# Questions for a nanobody facing the acetolactate synthase small subunit

The target is the acetolactate synthase small subunit from Tamilnaduibacter salinus, possibly one domain of it.

Target sequence: MTEFGHQHRFHCIMQDEPAAMERLCQVVRVRGFRLEALAMGRDAGRLTLAFTATGQRSPAMLQSQLEKLISVESVTCAPPESARQTA

Starting nanobody, numbered straight along the chain: QVQLVESGGGSVQAGGSLRLSCAASGSTSSIKAMGWFRQAPGKEREGVAALKTSVGVAYYADSVKGRFTVSLDNAKNTVYLQMNSLKPEDTALYYCAARERPGRYNVNENEYKYWGQGTQVTVSA

The two are predicted to dock like this:
């Protein structure tokens, strides 16, 4: 495992609004991450997103930026191989 | 057409609690979100928490997560900010704000049209 191109898995619940997923994707890109995979489902007027993003920046920072989006209800970072957050 | 009045500010020792209130009056049916902002001396104003009024979903800044809770009493058109485990760095002038448009971000000042005059919160060590 290296500090370059680490994979991070995220789960996000959003309100099902126009352009909600596109705005999420834009934030991921602007913050220096690359989307590797994205799965979307719909449930009771909400979007559930599971996605994998690679990058060298903190996944906690990305989570914080995504949470600022008004359509986002929650974001969690799942630990596929490492849950440790460097201090 | 919307007026906001904050109350509940004051002085408290670190570890204490305060509850801020923001009563909205006027054309309140047009409000889509209400938020709390704060400005410490010598710093830029920052977003603290926000609430989307139609769905009751809250946002919290990282610095206050787990300590602050925002809630809404629709019957009174009043939003509350419960502040627990207060720290000296929470000392600031706290503003309530409201907006009529959904916007893109929970706590972007430019998306908020209506502002209260602020209530001072002072947390001593």
């Amino acid at each position: 495992m290296t500090e370059f191109g680490h994979q991070h898995r995220f789960h996000c619940i959003m309100q099902d609004e126009p352009a909600a997923m596109e705005r999420l994707c834009q934030v991921v890109r602007v913050r220096g991450f690359r989307l590797e995979a994205l799965a979307m489902g719909r449930d009771a007027g909400r979007l559930t997103l599971a996605f994998t993003a690679t990058g060298q920046r903190s996944p906690a920072m990305l989570q914080s930026q995504l949470e600022k989006l008004i359509s986002v209800e929650s974001v969690t970072c799942a630990p596929p191989e490492s849950a440790r957050q460097t201090a | 057409q919307v007026q906001l009045v904050e109350s509940g500010g004051g002085s408290v020792q670190a570890g204490g609690s305060l509850r801020l209130s923001c009563a909205a009056s006027g054309s309140t049916s047009s409000i889509k979100a209400m938020g709390w902002f704060r400005q410490a001396p010598g710093k830029e104003r920052e977003g603290v928490a926000a609430l989307k009024t139609s769905v009751g979903v809250a946002y919290y800044a990282d610095s206050v997560k787990g300590r602050f809770t925002v809630s809404l009493d629709n019957a009174k058109n009043t939003v509350y900010l419960q502040m627990n485990s207060l720290k000296p760095e929470d000392t600031a002038l706290y503003y309530c704000a409201a907006r009529e448009r959904p916007g893109r971000y929970n706590v972007n000042e430019n998306e908020y049209k209506y502002w209260g005059q602020g209530t001072q919160v002072t947390v001593s060590a």

Every structure and binding outcome described here was computed by a structure prediction model, not measured in a laboratory.

## 1. Arg104 and Tyr105

Would Arg104Tyr + Tyr105Asp help or hurt the interaction with the target?

Hurt: the mutant is predicted to bind less well than the starting nanobody, which stays the current lead. Both residues sit in CDR3. The first replacement trades a positive charge for an aromatic ring, the second a ring for a negative charge. The model cannot place either version on the target with confidence, so no contacts explain the loss.

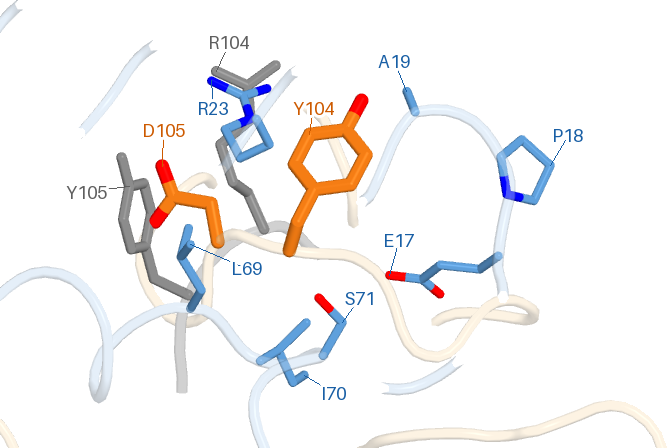
Close-up of Arg104Tyr + Tyr105Asp, with old side chains gray, new ones orange, and target residues Glu17, Pro18, Ala19, Arg23, Leu69, Ile70 and Ser71 blue. Dashes in these pictures mark polar contacts in a single prediction; a bond that most other predictions lack is treated as absent in the text.

## 2. Tyr59, Arg104 and Tyr105

Does Tyr59His + Arg104Lys + Tyr105Asn undermine what the current lead already does against the target?

Yes, predicted binding is worse, and the starting nanobody remains the lead. Position 59 is in CDR2, the other two in CDR3. Lysine keeps the positive charge of Arg104, while histidine and asparagine remove two tyrosine side chains. Again neither version has a trustworthy placement, so the cause stays open.

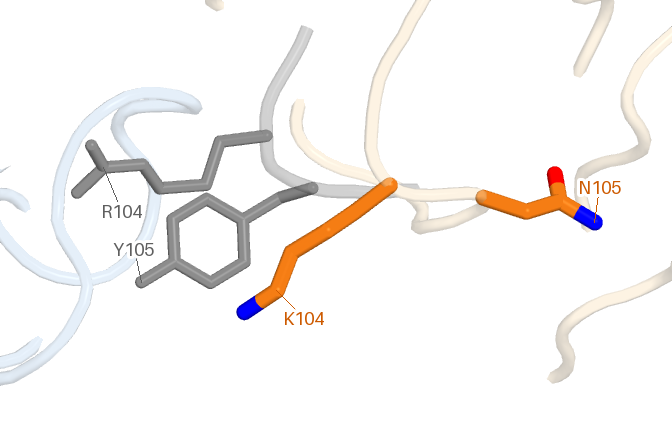
Close-up of Arg104Lys + Tyr105Asn, the old binder laid onto the new pose, with no target residue close enough to be drawn.

## 3. Val57, Tyr59 and Asn106

If the nanobody carried Val57Thr + Tyr59Gln + Asn106Val, would its binding to the target get stronger?

No, it is expected to weaken, and the lead does not change. Two CDR2 residues become more polar, while Asn106 in CDR3 becomes nonpolar. With no reliable contacts before or after, the result cannot be pinned on any of the three replacements.

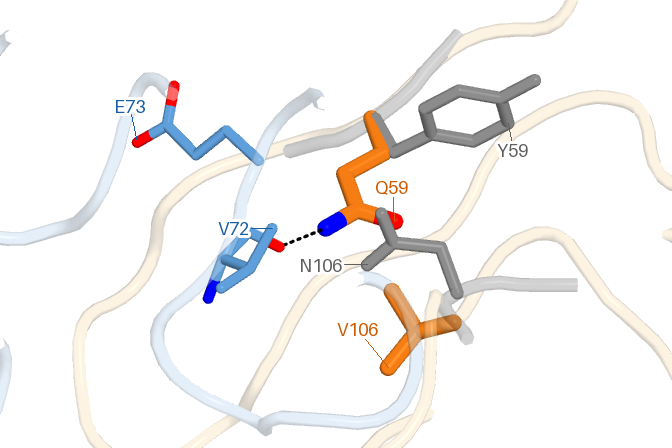
Close-up of Tyr59Gln + Asn106Val, the old binder laid onto the new pose, with target residues Val72 and Glu73.

## 4. Tyr59 and Arg104

Would Tyr59Arg + Arg104Gly help or hurt?

Hurt, according to the prediction, so the starting nanobody is kept. The mutant gains a positive charge in CDR2 and loses one in CDR3, where glycine leaves no side chain to make contacts. The interface is still not resolved well enough to say which change matters.

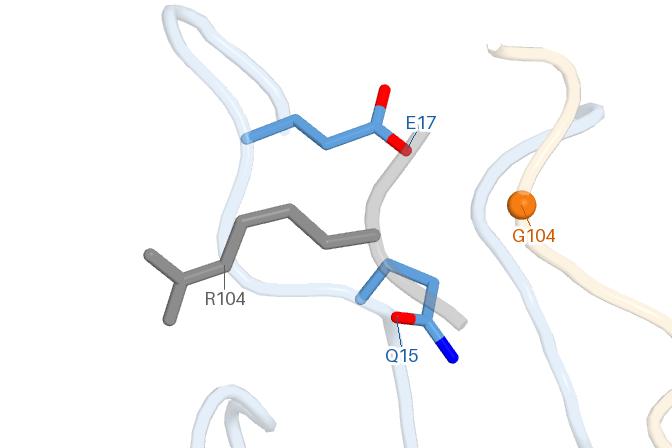
Close-up of Arg104Gly, the old binder laid onto the new pose, with target residues Gln15 and Glu17.

## 5. Val55 and Arg104

Does Val55Ile + Arg104Tyr undermine the current lead?

Yes, the modelled binding is worse, and the lead stands. Isoleucine is a slightly larger nonpolar side chain at CDR2 position 55; tyrosine at CDR3 position 104 is the same replacement as in the first mutant, now with a different partner. Without a dependable placement, the contacts offer no reason.

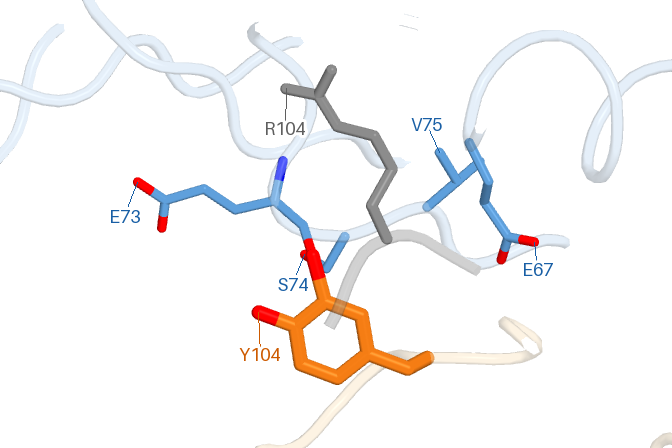
Close-up of Arg104Tyr, the old binder laid onto the new pose, with target residues Glu67, Glu73, Ser74 and Val75.

## 6. Pro102, Tyr105 and Asn106

If the nanobody carried Pro102Tyr + Tyr105Asp + Asn106Ile, all in CDR3, would its binding get stronger?

Yes, much stronger by prediction, and this mutant becomes the current lead. The starting nanobody had no confident contacts here. Now Tyr102 hydrogen-bonds to target Gln15 and packs against target Gln15, Glu17, Ile70 and Ser71. Ile106 packs against target Lys68 and Ile70, and its backbone bonds to that of Lys68. Asp105 makes only slight contact with Lys68. Tyrosine probably helps by offering a ring and a hydroxyl that proline lacks, but the three replacements arrived together and their shares are unknown.

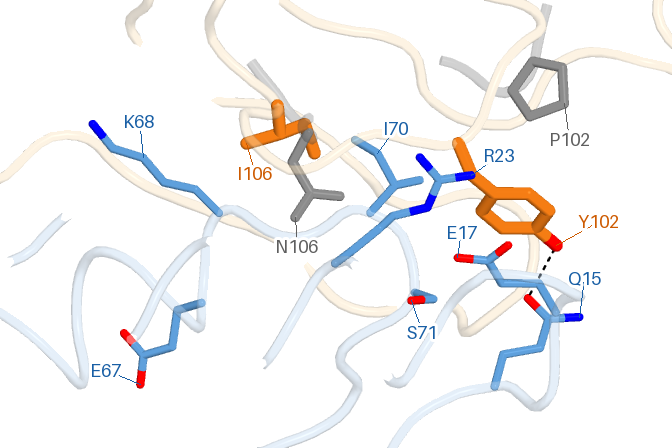
Close-up of Pro102Tyr + Asn106Ile, with target residues Gln15, Glu17, Arg23, Glu67, Lys68, Ile70 and Ser71.

## 7. Ser54, Tyr102 and Gly103

Would Ser54Met + Tyr102His + Gly103Thr help or hurt?

Hurt, and badly: predicted binding falls far below the current lead, which is kept. In that lead, Ser54 in CDR2 hydrogen-bonds to target Gln15, Tyr102 covers the patch from Gln15 to Ser71, and the Gly103 backbone bonds to that of target Ile70. None of these contacts is confidently retained. Methionine cannot replace serine's hydroxyl, which may contribute, though the three changes cannot be separated.

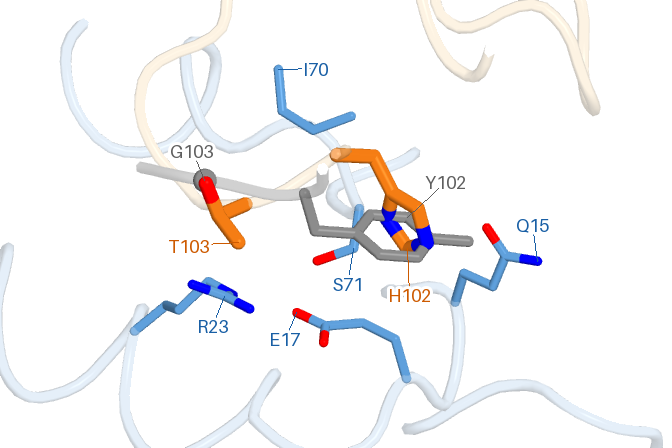
Close-up of Tyr102His + Gly103Thr, the mutant laid onto the earlier design's pose, with target residues Gln15, Glu17, Arg23, Ile70 and Ser71.

## 8. Arg104 and Glu109

Does Arg104Tyr + Glu109Pro, both in CDR3, undermine the current lead?

No, it builds on it: predicted binding improves, and both replacements carry forward. Arg104 hydrogen-bonds to target Gln26 and packs against Gln26, Val27 and Leu69. Tyr104 keeps the bond and packs against target Arg23, Gln26 and Leu69. A neutral ring may suit this patch better than a second positive charge near Arg23. Position 109 has no steady target contact either way, so its part is unclear. Nearby, Asp105 now packs against target Lys68, while the Gly103 backbone bond to Ile70 is lost.

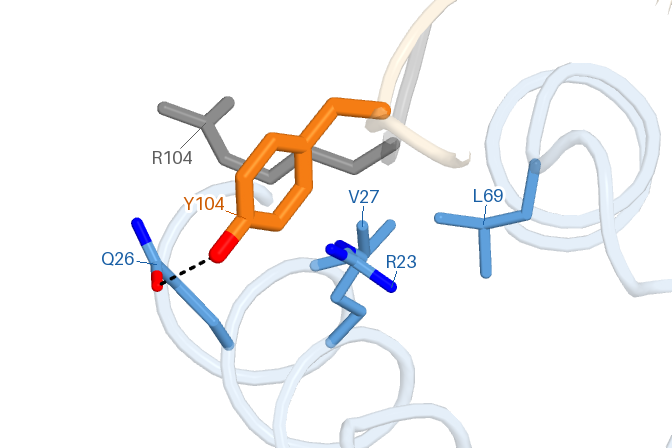
Close-up of Arg104Tyr, with target residues Arg23, Gln26, Val27 and Leu69.

## 9. Ser54 and Asp105

If the current lead carried Ser54Thr + Asp105Tyr, would its binding get stronger?

No, it is predicted to weaken greatly, and the lead is unchanged. Ser54 had its hydrogen bond to target Gln15, and Asp105 packed against target Lys68; the mutant holds neither contact with confidence. Threonine keeps a hydroxyl, whereas tyrosine gives up the negative charge beside positive Lys68. That lost charge is a plausible cause, not an isolated one.

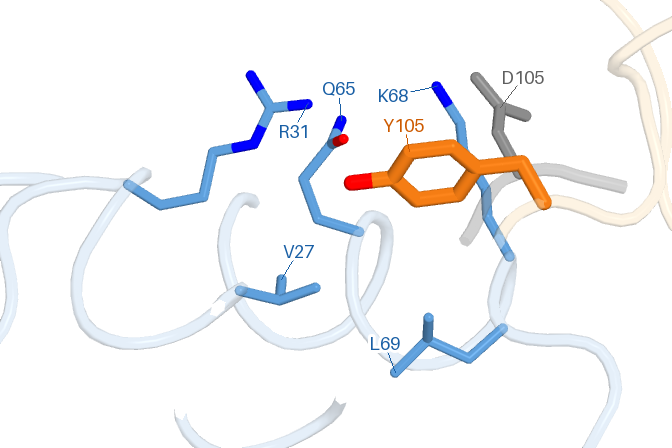
Close-up of Asp105Tyr, with target residues Val27, Arg31, Gln65, Lys68 and Leu69.

## 10. Ser54 and Asp105 again

Would Ser54Lys + Asp105Tyr help or hurt?

Hurt, by a wide margin in the prediction, so the lead remains. Lys54 packs against target Gln15 but loses serine's hydrogen bond. Tyr105 actually gains contacts, packing against target Val27 and Lys68 and hydrogen-bonding to target Arg31, while the binder's Val107 stops packing against Lys68. Losing aspartate's attraction to Lys68 may outweigh those gains, but the contacts do not fully explain so large a drop.

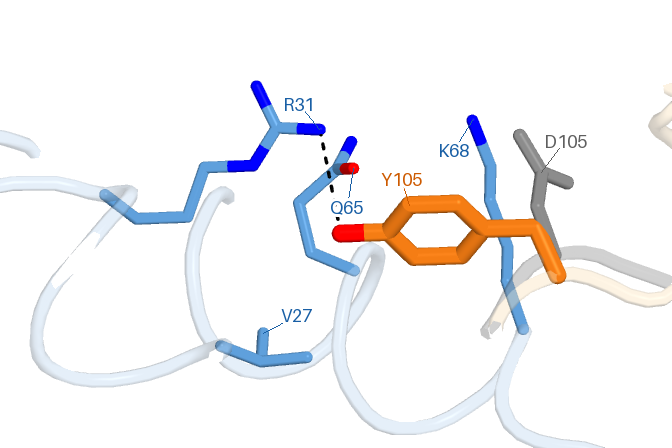
Close-up of Asp105Tyr, with target residues Val27, Arg31, Gln65 and Lys68.

## 11. Tyr102 and Tyr104

Does Tyr102Glu + Tyr104Trp undermine the current lead?

Yes, severely, in the model's estimate, and the lead is kept. Glu102 still packs against target Glu17 and Ile70, but loses the hydrogen bond to Gln15 and sets a negative charge close to negative Glu17. That repulsion is a likely contributor. Trp104 packs against target Arg23, Gln26 and Val27, without tyrosine's hydrogen bond to Gln26 or its packing on Leu69. The damage cannot be divided between the two.

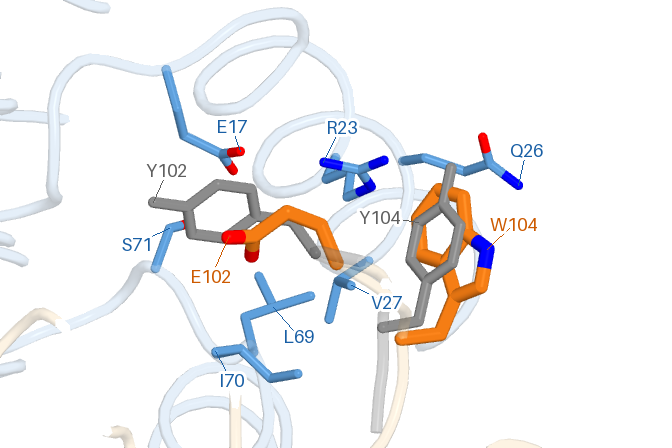
Close-up of Tyr102Glu + Tyr104Trp, with target residues Glu17, Arg23, Gln26, Val27, Leu69, Ile70 and Ser71.

## 12. Lys52 and Tyr59

If the current lead carried Lys52Ile + Tyr59Gln, both in CDR2, would its binding get stronger?

No, much weaker binding is predicted, and neither replacement is kept. The Lys52 side chain hydrogen-bonds to the backbone of target Glu67, Leu69 and Val72 and packs against Ile70. Tyr59 hydrogen-bonds to target Ser64 and packs against Glu67 and Lys68. The mutant retains none of this with confidence. Isoleucine's side chain cannot hydrogen-bond, a probable part of the loss, though glutamine changed alongside it.

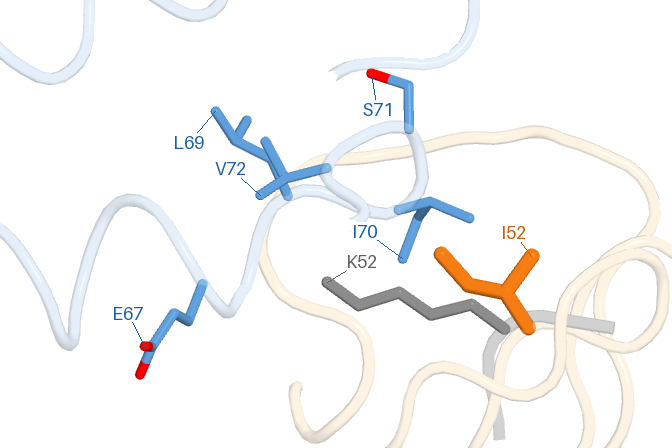
Close-up of Lys52Ile, the mutant laid onto the earlier design's pose, with target residues Glu67, Leu69, Ile70, Ser71 and Val72.

## 13. Arg101 and Ile106

Would Arg101Asp + Ile106Val, both in CDR3, help or hurt?

Help: predicted binding improves, and this mutant becomes the current lead. Yet the replaced residues' own contacts hardly change. Position 101 only grazes target Ile70 before and after, and Val106 keeps both the backbone bond to Lys68 and the packing on Lys68 and Ile70, presumably because it is still nonpolar. The gains lie next door: the Tyr102 backbone bonds to target Arg23, the Gly103 backbone bonds again to that of Ile70, and Tyr104 also packs against Val27. Which replacement brings them is unresolved.

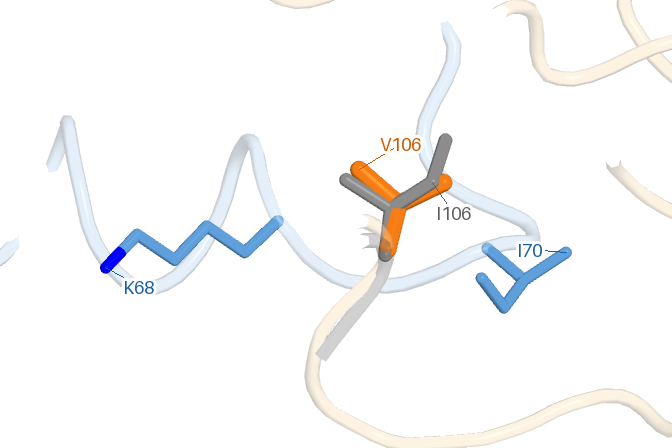
Close-up of Ile106Val, with target residues Lys68 and Ile70.

## 14. Val57, Tyr102 and Val106

Does Val57Ile + Tyr102Pro + Val106Asn undermine the current lead?

Yes, drastically by prediction, and the lead stands. Val57 in CDR2 packs against target Glu73, Tyr102 holds the Gln15 to Ser71 patch, and Val106 packs against Lys68 and Ile70. No confident contact survives at the three positions. Removing tyrosine's ring and hydroxyl is a reasonable suspect, but the other two changes may share the blame.

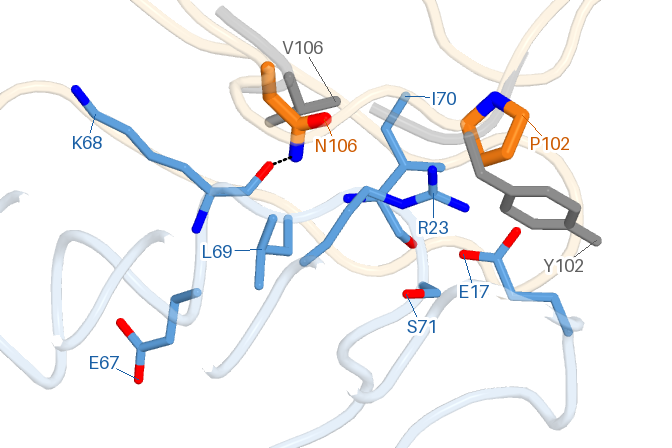
Close-up of Tyr102Pro + Val106Asn, with target residues Glu17, Arg23, Glu67, Lys68, Leu69, Ile70 and Ser71.

## 15. Tyr102 and Asp105

If the current lead carried Tyr102Pro + Asp105Tyr, would its binding get stronger?

No, it is expected to become far weaker, and the lead is retained. The mutant puts proline where the lead has its broad Tyr102 contacts, and tyrosine where Asp105 packs against target Lys68. Neither site is placed confidently afterwards. Moving the ring from 102 to 105 evidently does not compensate in the model, perhaps because the negative charge near Lys68 is lost too.

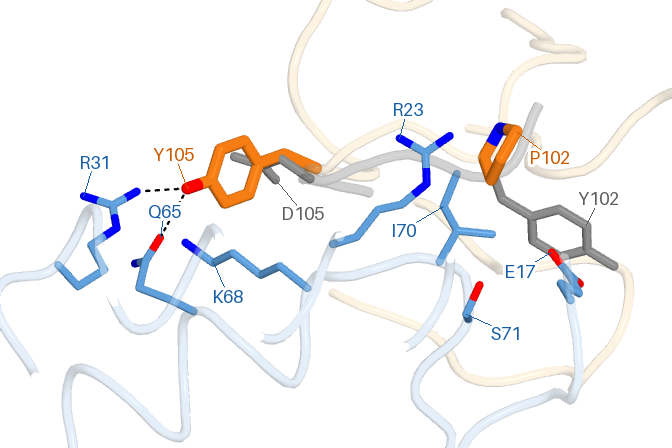
Close-up of Tyr102Pro + Asp105Tyr, with target residues Glu17, Arg23, Arg31, Gln65, Lys68, Ile70 and Ser71.

## 16. Lys52, Gly103 and Asp105

Would Lys52Tyr + Gly103Asp + Asp105Glu help or hurt?

Hurt, with a large predicted loss, so the lead is unchanged. Lys52's bonds to the target backbone, Gly103's backbone bond to Ile70 and Asp105's packing on Lys68 all lose their confident placement. Glutamate preserves the charge at 105, so charge there cannot be the whole story. Losing the long, positive side chain of Lys52 may matter, but nothing isolates it.

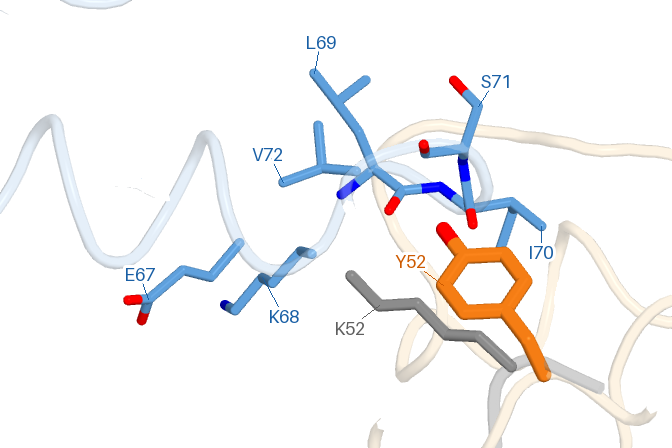
Close-up of Lys52Tyr, the mutant laid onto the earlier design's pose, with target residues Glu67, Lys68, Leu69, Ile70, Ser71 and Val72.

## 17. Val57, Tyr59 and Asp105

Does Val57Asp + Tyr59Asp + Asp105Lys undermine the current lead?

Yes, heavily, on the model's account, and none of the replacements is kept. Asp59 forms a salt bridge with target Lys68 but gives up Tyr59's bond to Ser64. Asp57 makes slight contact with target Glu67 instead of packing on Glu73. Lys105 has a backbone bond to Lys68, yet brings a positive side chain to a site beside that positive residue, which may be unfavorable. Tyr102 loses its backbone bond to Arg23; Tyr104 picks up packing on Lys68 but loses its packing on Arg23 and its bond to Gln26.

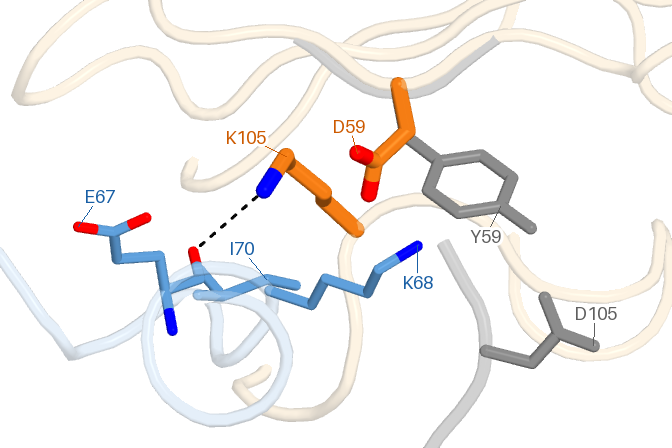
Close-up of Tyr59Asp + Asp105Lys, the old binder laid onto the new pose, with target residues Glu67, Lys68 and Ile70.

## Which design leads at the end?

The mutant completed by Arg101Asp + Ile106Val remains the best, with predicted binding far better than the start. It also carries Pro102Tyr, Arg104Tyr, Tyr105Asp and Glu109Pro, and position 106 has gone from asparagine through isoleucine to valine.

Final sequence: QVQLVESGGGSVQAGGSLRLSCAASGSTSSIKAMGWFRQAPGKEREGVAALKTSVGVAYYADSVKGRFTVSLDNAKNTVYLQMNSLKPEDTALYYCAAREDYGYDVVNPNEYKYWGQGTQVTVSA

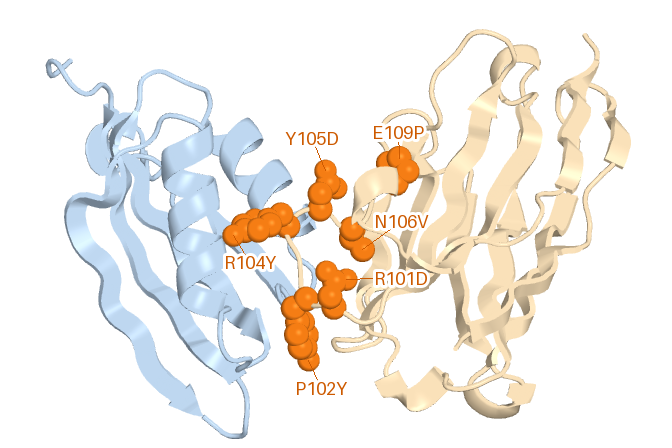
The whole final complex, with the target pale blue, the binder pale orange, and the side chains that differ from the start shown as orange spheres.

## What does this target want from a binder?

The predictions favor a CDR3 that lies along target residues 68 to 71 and reaches Gln15 and Gln26. Tyrosine suits binder position 102, where a ring and a hydroxyl serve together; mutants with histidine, glutamate or proline there all fare far worse, though always alongside other changes. Tyrosine also suits 104, where arginine is workable but part of a weaker design. Position 106 favors a modest nonpolar side chain, isoleucine or valine, against Lys68 and Ile70. Aspartate is the best choice seen at 105, beside Lys68; tyrosine, lysine and even glutamate appear only in losing mutants. Gly103 is best left alone, since its backbone meets Ile70.

In CDR2, the predictions favor keeping Lys52 for the target's backbone, Ser54 for Gln15, Tyr59 for Ser64 and its neighbors, and small nonpolar Val57 against Glu73. What to avoid is a negative charge near Glu17, a positive one near Lys68, and the loss of Lys52's hydrogen bonds. These cautions are inferences, because every mutant combined at least two replacements. The benefits of Asp101 and Pro109 are the least explained.

One last lesson concerns context. Arg104Tyr, Tyr105Asp and Asn106Val each appear in early losing mutants, yet all three end up in the final design. A replacement that fails in one setting may still be worth trying in another.